# Pairing strands with a LytTR-type protein

How does a binder grip a site that mixes strands and helices? Strand edges offer backbone hydrogen bonds, which water can also supply, while the greasy side chains nearby lie among charges that are costly to bury. Our 68-residue minibinder faces this problem on an HTH LytTR-type domain-containing protein from Bacillota.

Target sequence: MKIHLDIDESYEETEITIKCKKLDEQILELQKYLKRNTSTIAVFKDQTEYYLDLHEVLFFETDLKEVIAHTRNDAYHTDYRLYELEDILPISYLRISKSAIVNTDKIFALTRSMSTCLIEFQDTIKHVYASRQYYKPLKLKLEERRTSYYE

Starting binder: GYVHLKLPGFKRKFKLYIEVEESDEEKFRRVLEIIRRFIEEARRRGGSATLEDLQKFHQDLQDIANSQ

Predicted complex (target, then binder):
């Protein structure tokens, strides 16, 4: 693998060029994410529209016919369906069941039981469950976080 | 093949080139995560990344590329 970074004030735009033999799904997901210049999402509570910081959201979960964004202390509804959120959320977010998407950067604890995985977050009693078929993608994502370059 | 990603909104401009070989799959996943986190953090700060931030970013990428 070869990596070259060049900084020049004369450049008009920041650019990332990846030379690869095969387009990986991760490259395509990164491409979608980077084209979206947003760190917030429009959500609603009562009659008020909020612009939530996506780094403060713990998970999205369906409740009846609505999609609810959960922060540590609050819950907001959105006009997005879960499949739409998969296309616009940062790559730290992962679908974990038919009814939920989690921010993997916020996961504090995983507890595996027979058929599900309980996901807990720091400093809150809120939790969400991952279904069995989503467990492998979840574990791979968390393993990447554990080997973070901040160590 | 080539993938070109143009990222508007950065105050300090840079160009990053990555060449990926077939044996690099695990390293490449780690590199993509570092790129994602760096861009996400810079966007949270209004497209602000200091020279020190970019030097650390570059070093972190090189450390992965050179690992065995």
């Amino acid at each position: 693998m070869k990596i070259h970074l060049d900084i020049d004030e004369s450049y008009e735009e920041t650019e990332i060029t990846i030379k690869c033999k095969k387009l990986d799904e991760q490259i395509l997901e990164l491409q979608k994410y980077l084209k979206r210049n947003t760190s917030t999402i429009a959500v609603f509570k009562d009659q008020t529209e909020y612009y939530l910081d996506l780094h403060e959201v713990l998970f999205f979960e369906t409740d009846l016919k609505e999609v609810i964004a959960h922060t540590r202390n609050d819950a907001y509804h959105t006009d997005y369906r879960l499949y739409e959120l998969e296309d616009i959320l940062p790559i730290s977010y992962l679908r974990i069941s038919k009814s939920a998407i989690v921010n993997t950067d916020k996961i504090f604890a995983l507890t595996r039981s027979m058929s599900t995985c309980l996901i807990e977050f720091q400093d809150t009693i809120k939790h969400v469950y991952a279904s069995r078929q989503y467990y492998k993608p979840l574990k791979l994502k968390l393993e990447e976080r554990r080997t973070s370059y901040y160590e | 093949g080539y993938v070109h990603l143009k990222l508007p909104g950065f105050k300090r401009k840079f160009k990053l080139y990555i060449e990926v070989e077939e044996s690099d799959e695990e390293k490449f996943r780690r590199v993509l995560e570092i790129i994602r986190r760096f861009i996400e953090e810079a966007r949270r700060r209004g497209g602000s990344a200091t020279l020190e931030d970019l030097q650390k970013f570059h070093q972190d990428l090189q450390d992965i590329a050179n690992s065995q």

The binder pairs two strands with target strands and lays two helices alongside. Each round mutates the current lead, initially this starting design. All structures and binding outcomes here are computed predictions, with no measurements behind them.

## Round 1

Binder strand residues H4 and Y17 both touch target T17, while loop residue K13 rests on target Y11, E12 and E13. What does H4T+K13P+Y17L do?

Predicted binding is about the same, so the lead stays. T4 keeps a hydrogen bond to target T17 and P13 keeps the loop contacts, which may explain the tolerance, although L17 loses target K19.

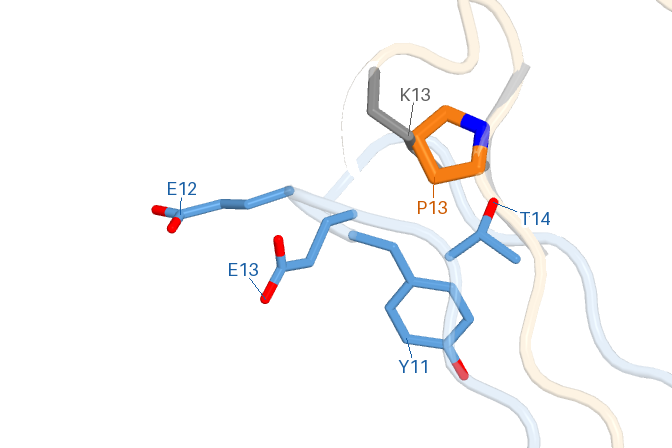
K13P beside target Y11, E12 and E13, with the old side chain overlaid in gray, the new one orange and target residues blue. Dashes in these pictures mark polar contacts in a single prediction; some don't hold up in repeat predictions, and the text doesn't count them.

## Round 2

In the binder, G1 pairs with target C20, second-strand F14 lies against target L5, I7 and T14, and helical E33 has no steady partner. How does G1I+F14H+E33H fare?

Predicted binding is weaker. I1 and H33 add contacts and H14 keeps its neighbours, but binder I18 and F57 lose target I3 and L5, respectively. Polar histidine may suit this greasy patch poorly.

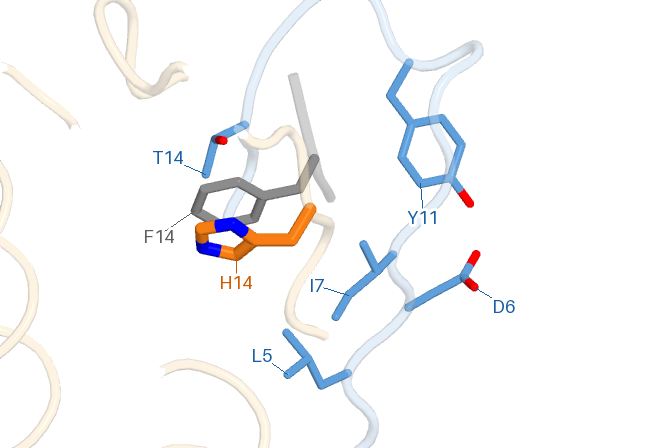
F14H with target L5, I7 and T14.

## Round 3

Binder K15 reaches target Y11 and E15. On the first helix, F28 covers target M1, I18 and I27, and R36 meets target Y33. Does K15M+F28V+R36L matter?

It leaves predicted binding essentially level, and is not kept. M15 and L36 hold the same partners, suggesting that neither charge is essential. V28 retains only target I27.

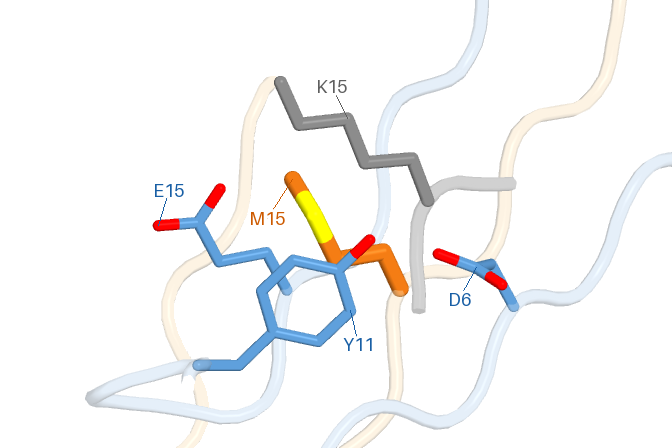
K15M with target D6, Y11 and E15.

## Round 4

Binder H4 hydrogen-bonds to target T17, loop residue P8 grazes target E13, and V20 pairs with target K19. What follows from H4N+P8G+V20S?

Little changes in predicted binding, and the lead stands. G8 has no steady contact, but N4 and S20 preserve the hydrogen bonds, plausibly because asparagine is also polar and position 20 bonds through its backbone.

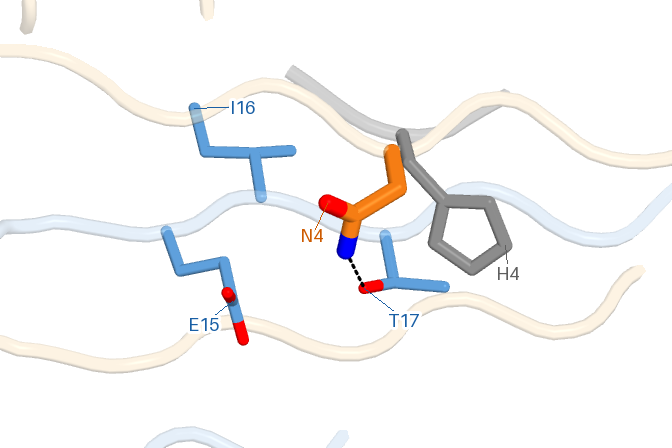
H4N with target E15, I16 and T17.

## Round 5

Along the binder's second strand, F14 touches target L5 and I7, Y17 covers target T17 and K19, and V20 pairs with that lysine. What about F14Y+Y17S+V20Y?

The result is weaker predicted binding. Y20 gains contacts, including a hydrogen bond to target D24, and Y14 keeps its partners, but S17 retains only backbone pairing. Uncovering target T17 or adding a hydroxyl to the greasy patch could be the cost.

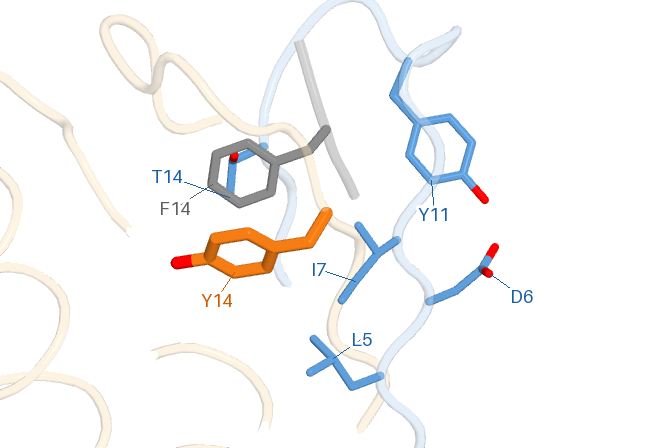
F14Y with target L5, I7 and T14.

## Round 6

On the binder's first helix, R43 hydrogen-bonds to the backbone of target L34 and R36, while R30 has no steady partner. With F14 again changing beside target L5, where does F14I+R30K+R43Q land?

Predicted binding weakens. I14 keeps its contacts, but Q43 loses both hydrogen bonds, perhaps because glutamine lacks arginine's reach.

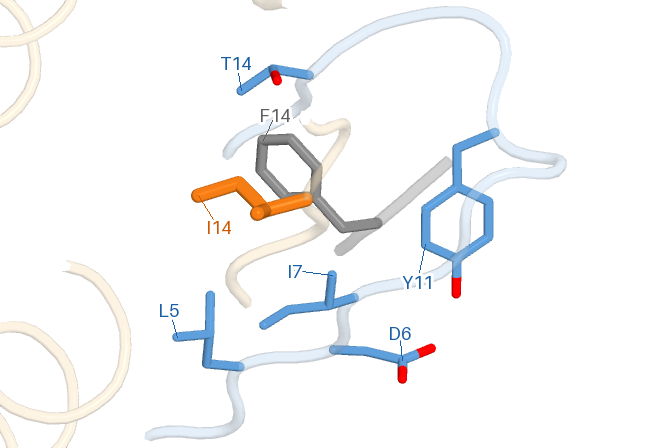
F14I with target L5, I7 and T14.

## Round 7

First-strand L7 nestles against target T14, I16 and L34, F14 against target L5 and I7, and the binder's helical D60 has no steady contact. What comes of L7E+F14L+D60Y?

Binding is predicted to be weaker. E7 and L14 keep their backbone bonds but pack only against target T14, and Y60 adds no contact. Lost hydrophobic packing is the likely cause.

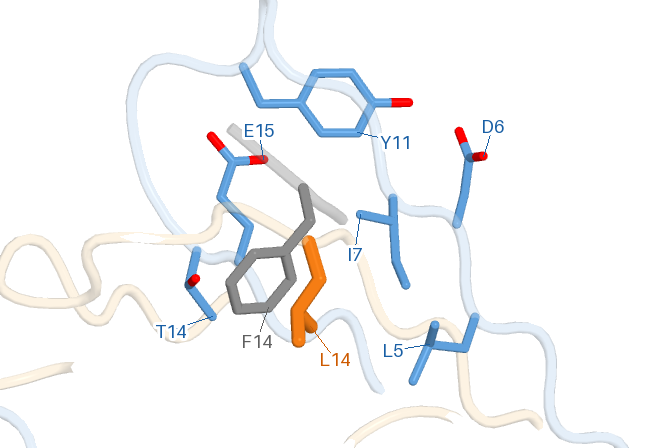
F14L with target L5, I7 and T14.

## Round 8

Binder L7 touches target I16 and L34, R36 leans on target Y33, and D60 sits clear of the target. How will L7K+R36S+D60V compare?

It gives weaker predicted binding, although S36 finds target I91 and V60 finds target Y149. K7 keeps only its backbone bond. Together with round 7, this suggests that neither charge can replace leucine here.

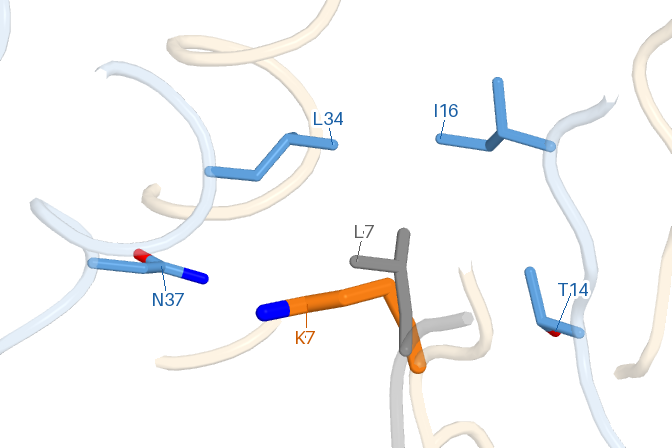
L7K with target T14, I16 and L34.

## Round 9

Binder Y2 lies across target T17 and K19, K13 on target Y11 through E13, and F28 on target M1, I18 and I27. What happens with Y2R+K13P+F28L?

Predicted binding is stronger, and this becomes the current lead. R2 and P13 keep their neighbours, though R2 brings positive charge near target K19. L28 touches target D24 and I27, while binder I18, L32 and E40 gain target M1, L30 and Y33, respectively. Proline may stiffen the loop and leucine may let the helix settle. No single mutation earns the credit, and K13P also appeared in round 1 without a gain.

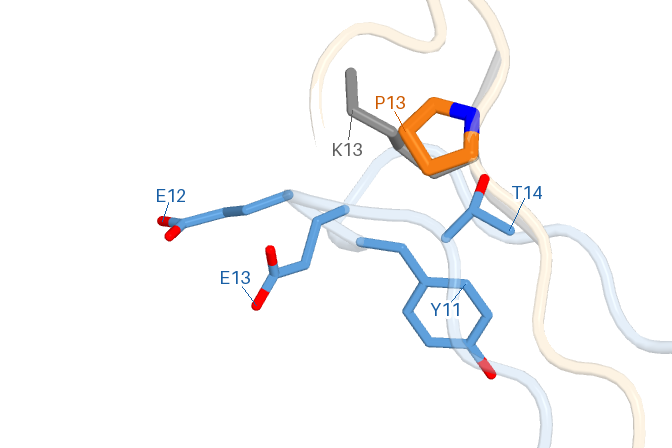
K13P, old binder overlaid on the new pose, with target Y11, E12 and E13.

## Round 10

Binder K6 touches target E13 and E15, K15 touches target Y11 and E15, and E40 hydrogen-bonds to target Y33. Does K6P+K15R+E40D shift anything?

Predicted binding holds steady, and the lead is retained. D40 preserves the hydrogen bond. P6 only brushes the target and R15 loses target E15, so those lysine contacts probably contribute little.

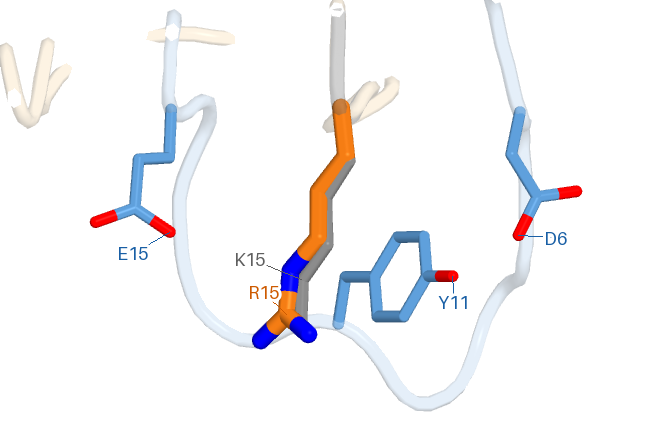
K15R overlaid beside target D6, Y11 and E15.

## Round 11

In the binder's strands, L5 contacts target I16 and Q31, Y17 contacts target T17 and K19, and I18 contacts target M1, I3 and I18. What would you expect of L5I+Y17L+I18V?

Stronger predicted binding makes this the current lead. I5 now packs against target Q31 and L34, L17 against target H4 and T17, and V18 against target M1 and I3. Binder E19 gains a hydrogen bond to target H4. Isoleucine and valine branch near the backbone and favor strands, which may steady the pairing, though their separate effects are unknown.

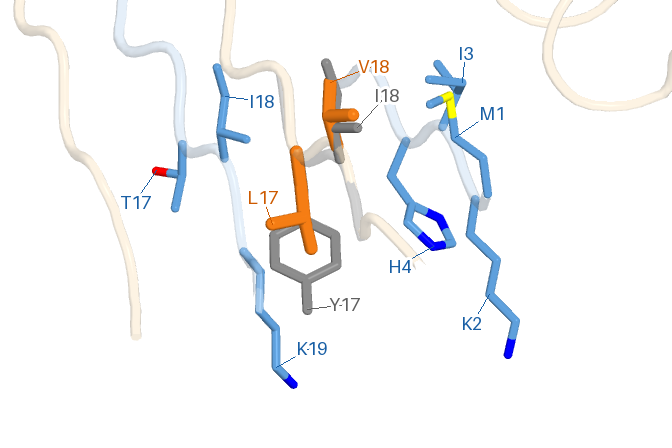
I18V and Y17L overlaid beside target M1, I3, H4 and T17.

## Round 12

Binder R2 adjoins target K19, V31 touches target M1, and second-helix Q62 hydrogen-bonds to the backbone of target I3. How does R2T+V31I+Q62F turn out?

Predicted binding comes out weaker. I31 keeps its contact, but T2 and F62 hardly reach the target, and binder E19 loses its side-chain bonds to target H4 and K19. These losses may outweigh relief from charge repulsion.

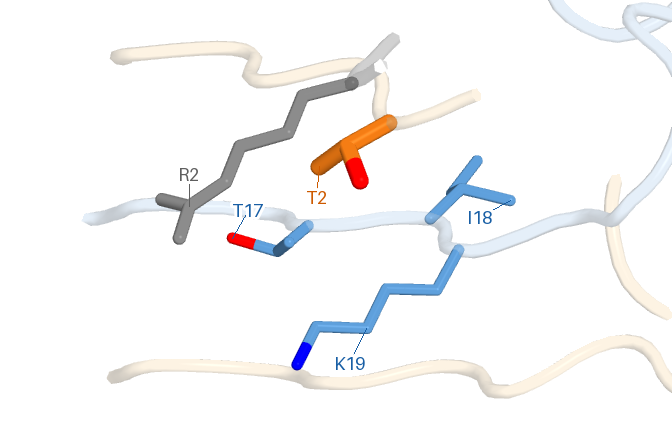
R2T with target T17, I18 and K19.

## Round 13

Binder V3 sits against target I27 and Q31, D24 hydrogen-bonds to the backbone of target M1, and I35 meets target L30. What is the effect of V3F+D24K+I35E?

Predicted binding is far weaker. No reliable pose emerges, so there are no contacts to interpret. Crowding by F3, charge reversal at position 24 and a carboxylate against leucine are all plausible causes.

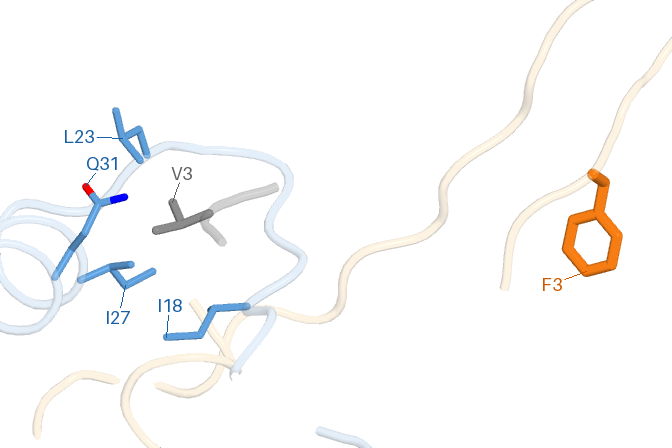
V3F laid onto the earlier pose, with target I18, L23, I27 and Q31.

## Round 14

Binder E19 forms a salt bridge with target K19 and a hydrogen bond with target H4, while loop residues G46 and S48 lack steady partners. What does E19Y+G46F+S48W bring?

Here predicted binding is weaker. Y19 packs against target K2, H4 and K19 but loses both polar interactions, and F46 and W48 find no partner. Packing alone may not replace glutamate's chemistry.

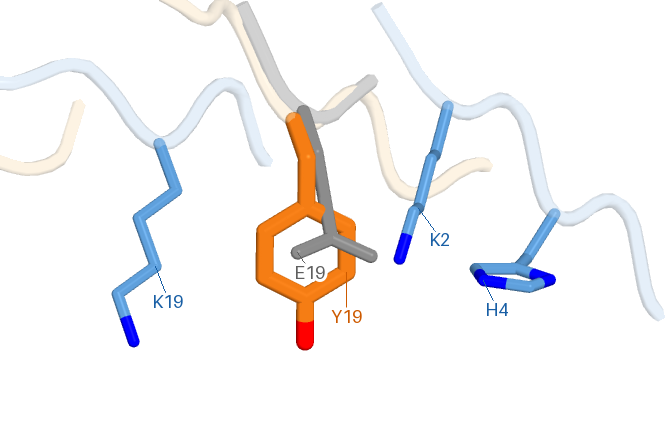
E19Y with target K2, H4 and K19.

## Round 15

On the binder's first strand, R2 neighbours target K19, K6 touches target E13 and E15, and L7 covers target I16 and L34. What of R2E+K6E+L7E?

The variant has weaker predicted binding. E2 gains a salt bridge to target K19, but binder E19 loses its own. E6 faces like charges and E7 gives up the hydrophobic contacts, both probably costly.

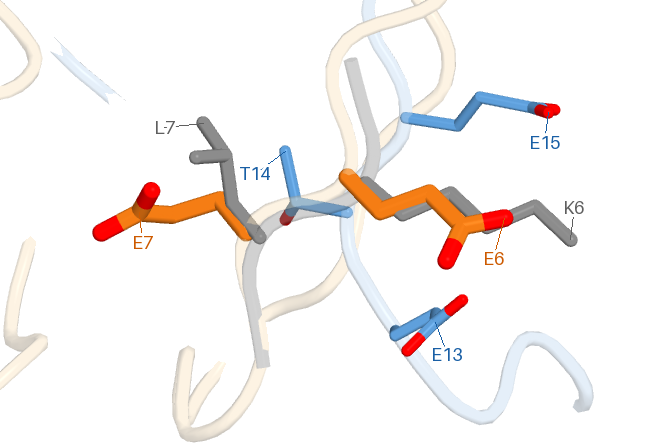
L7E and K6E overlaid beside target E13, T14 and E15.

## Round 16

Binder I5 and R43 both touch target L34, and V18 rests on target M1 and I3. Which way does I5Y+V18A+R43W go?

Toward weaker predicted binding. Y5 makes broader contacts, including a hydrogen bond to the backbone of target I27, but A18 loses its packing and W43 loses arginine's hydrogen bond. Those losses may dominate, or tyrosine may disturb its neighbours.

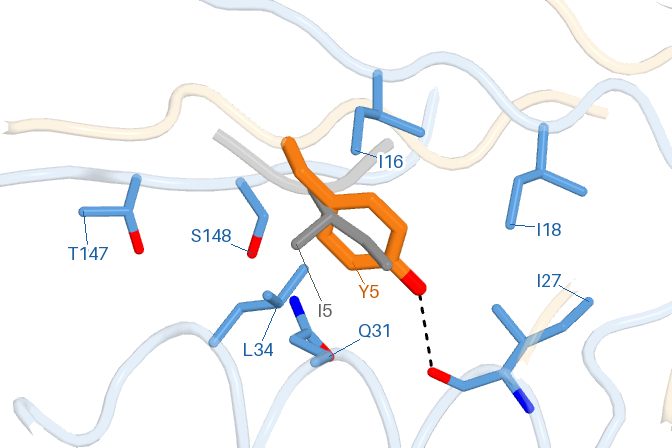
I5Y with target I16, I18, I27, Q31 and L34.

## Round 17

Binder K6 meets target E13 and E15, L17 covers target H4 and T17, and L28 touches target M1, D24 and I27. How does K6R+L17D+L28M do?

Predicted binding is weaker, despite a salt bridge from R6 to target E13. M28 settles on target Q26 and I27, while D17 keeps only backbone pairing. Like serine earlier, aspartate seems too short and polar to cover this surface.

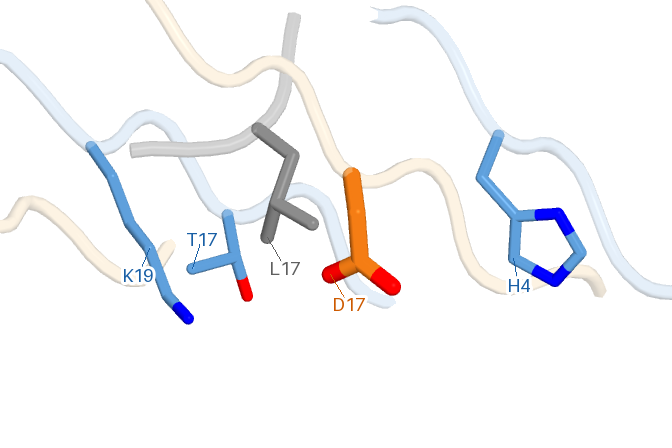
L17D with target H4, T17 and K19.

## Round 18

Binder R2 touches target K19, L7 fits against target T14, I16 and L34, and loop residue R12 leans on target I7. What results from R2E+L7F+R12Y?

This combination weakens predicted binding. F7 keeps leucine's partners, E2 forms no salt bridge, Y12 only skims the target, and binder P13 loses target E12 and E13 while gaining a backbone bond to target D8. The loop may have shifted, but the contacts single out no cause.

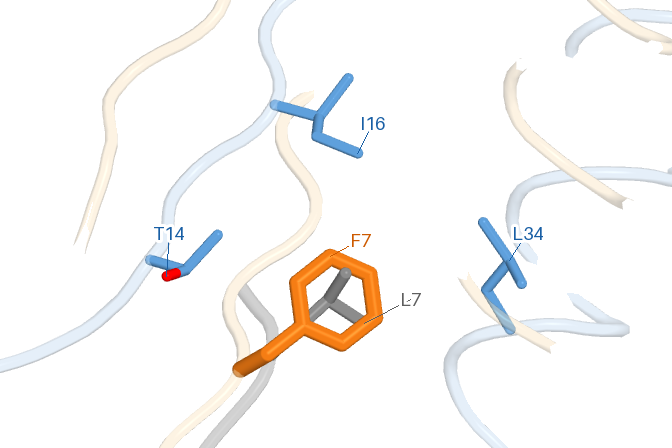
L7F overlaid beside target T14, I16 and L34.

## What does this target want?

The best design comes from round 11 and carries Y2R+L5I+K13P+Y17L+I18V+F28L. Its predicted binding is far stronger than the starting design's, and its interface is modelled with confidence.

Final binder: GRVHIKLPGFKRPFKLLVEVEESDEEKLRRVLEIIRRFIEEARRRGGSATLEDLQKFHQDLQDIANSQ

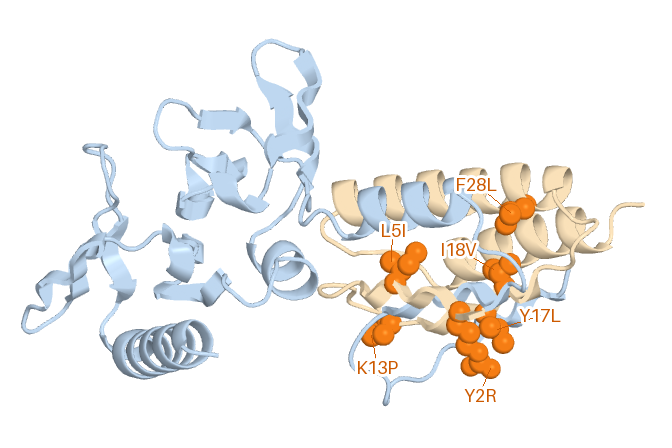
The final complex, with the target pale blue, the binder pale orange and the changed side chains as orange spheres.

The predictions favor two backbone-paired strands, spanning binder positions 1–7 and 14–20, backed by well-fitted hydrophobic side chains. That means compact, branched V3, I5 and V18, leucine at 7, phenylalanine at 14, and leucine or tyrosine at 17 to cover target T17. Binder L28, L32 and I35 extend this packing onto the target's helix, and proline is accommodated at loop position 13.

They also favor keeping the binder's polar anchors: E19 for target K19 and H4, and D24, R43 and Q62 for the target backbone. Binder positions 4 and 15 appear more forgiving.

Because mutations came in groups, the warnings are inferences: avoid charge at binder positions 7 and 35, short polar residues at 17, large rings at 3 and 5, and replacing F14. Extra contacts alone do not ensure stronger predicted binding.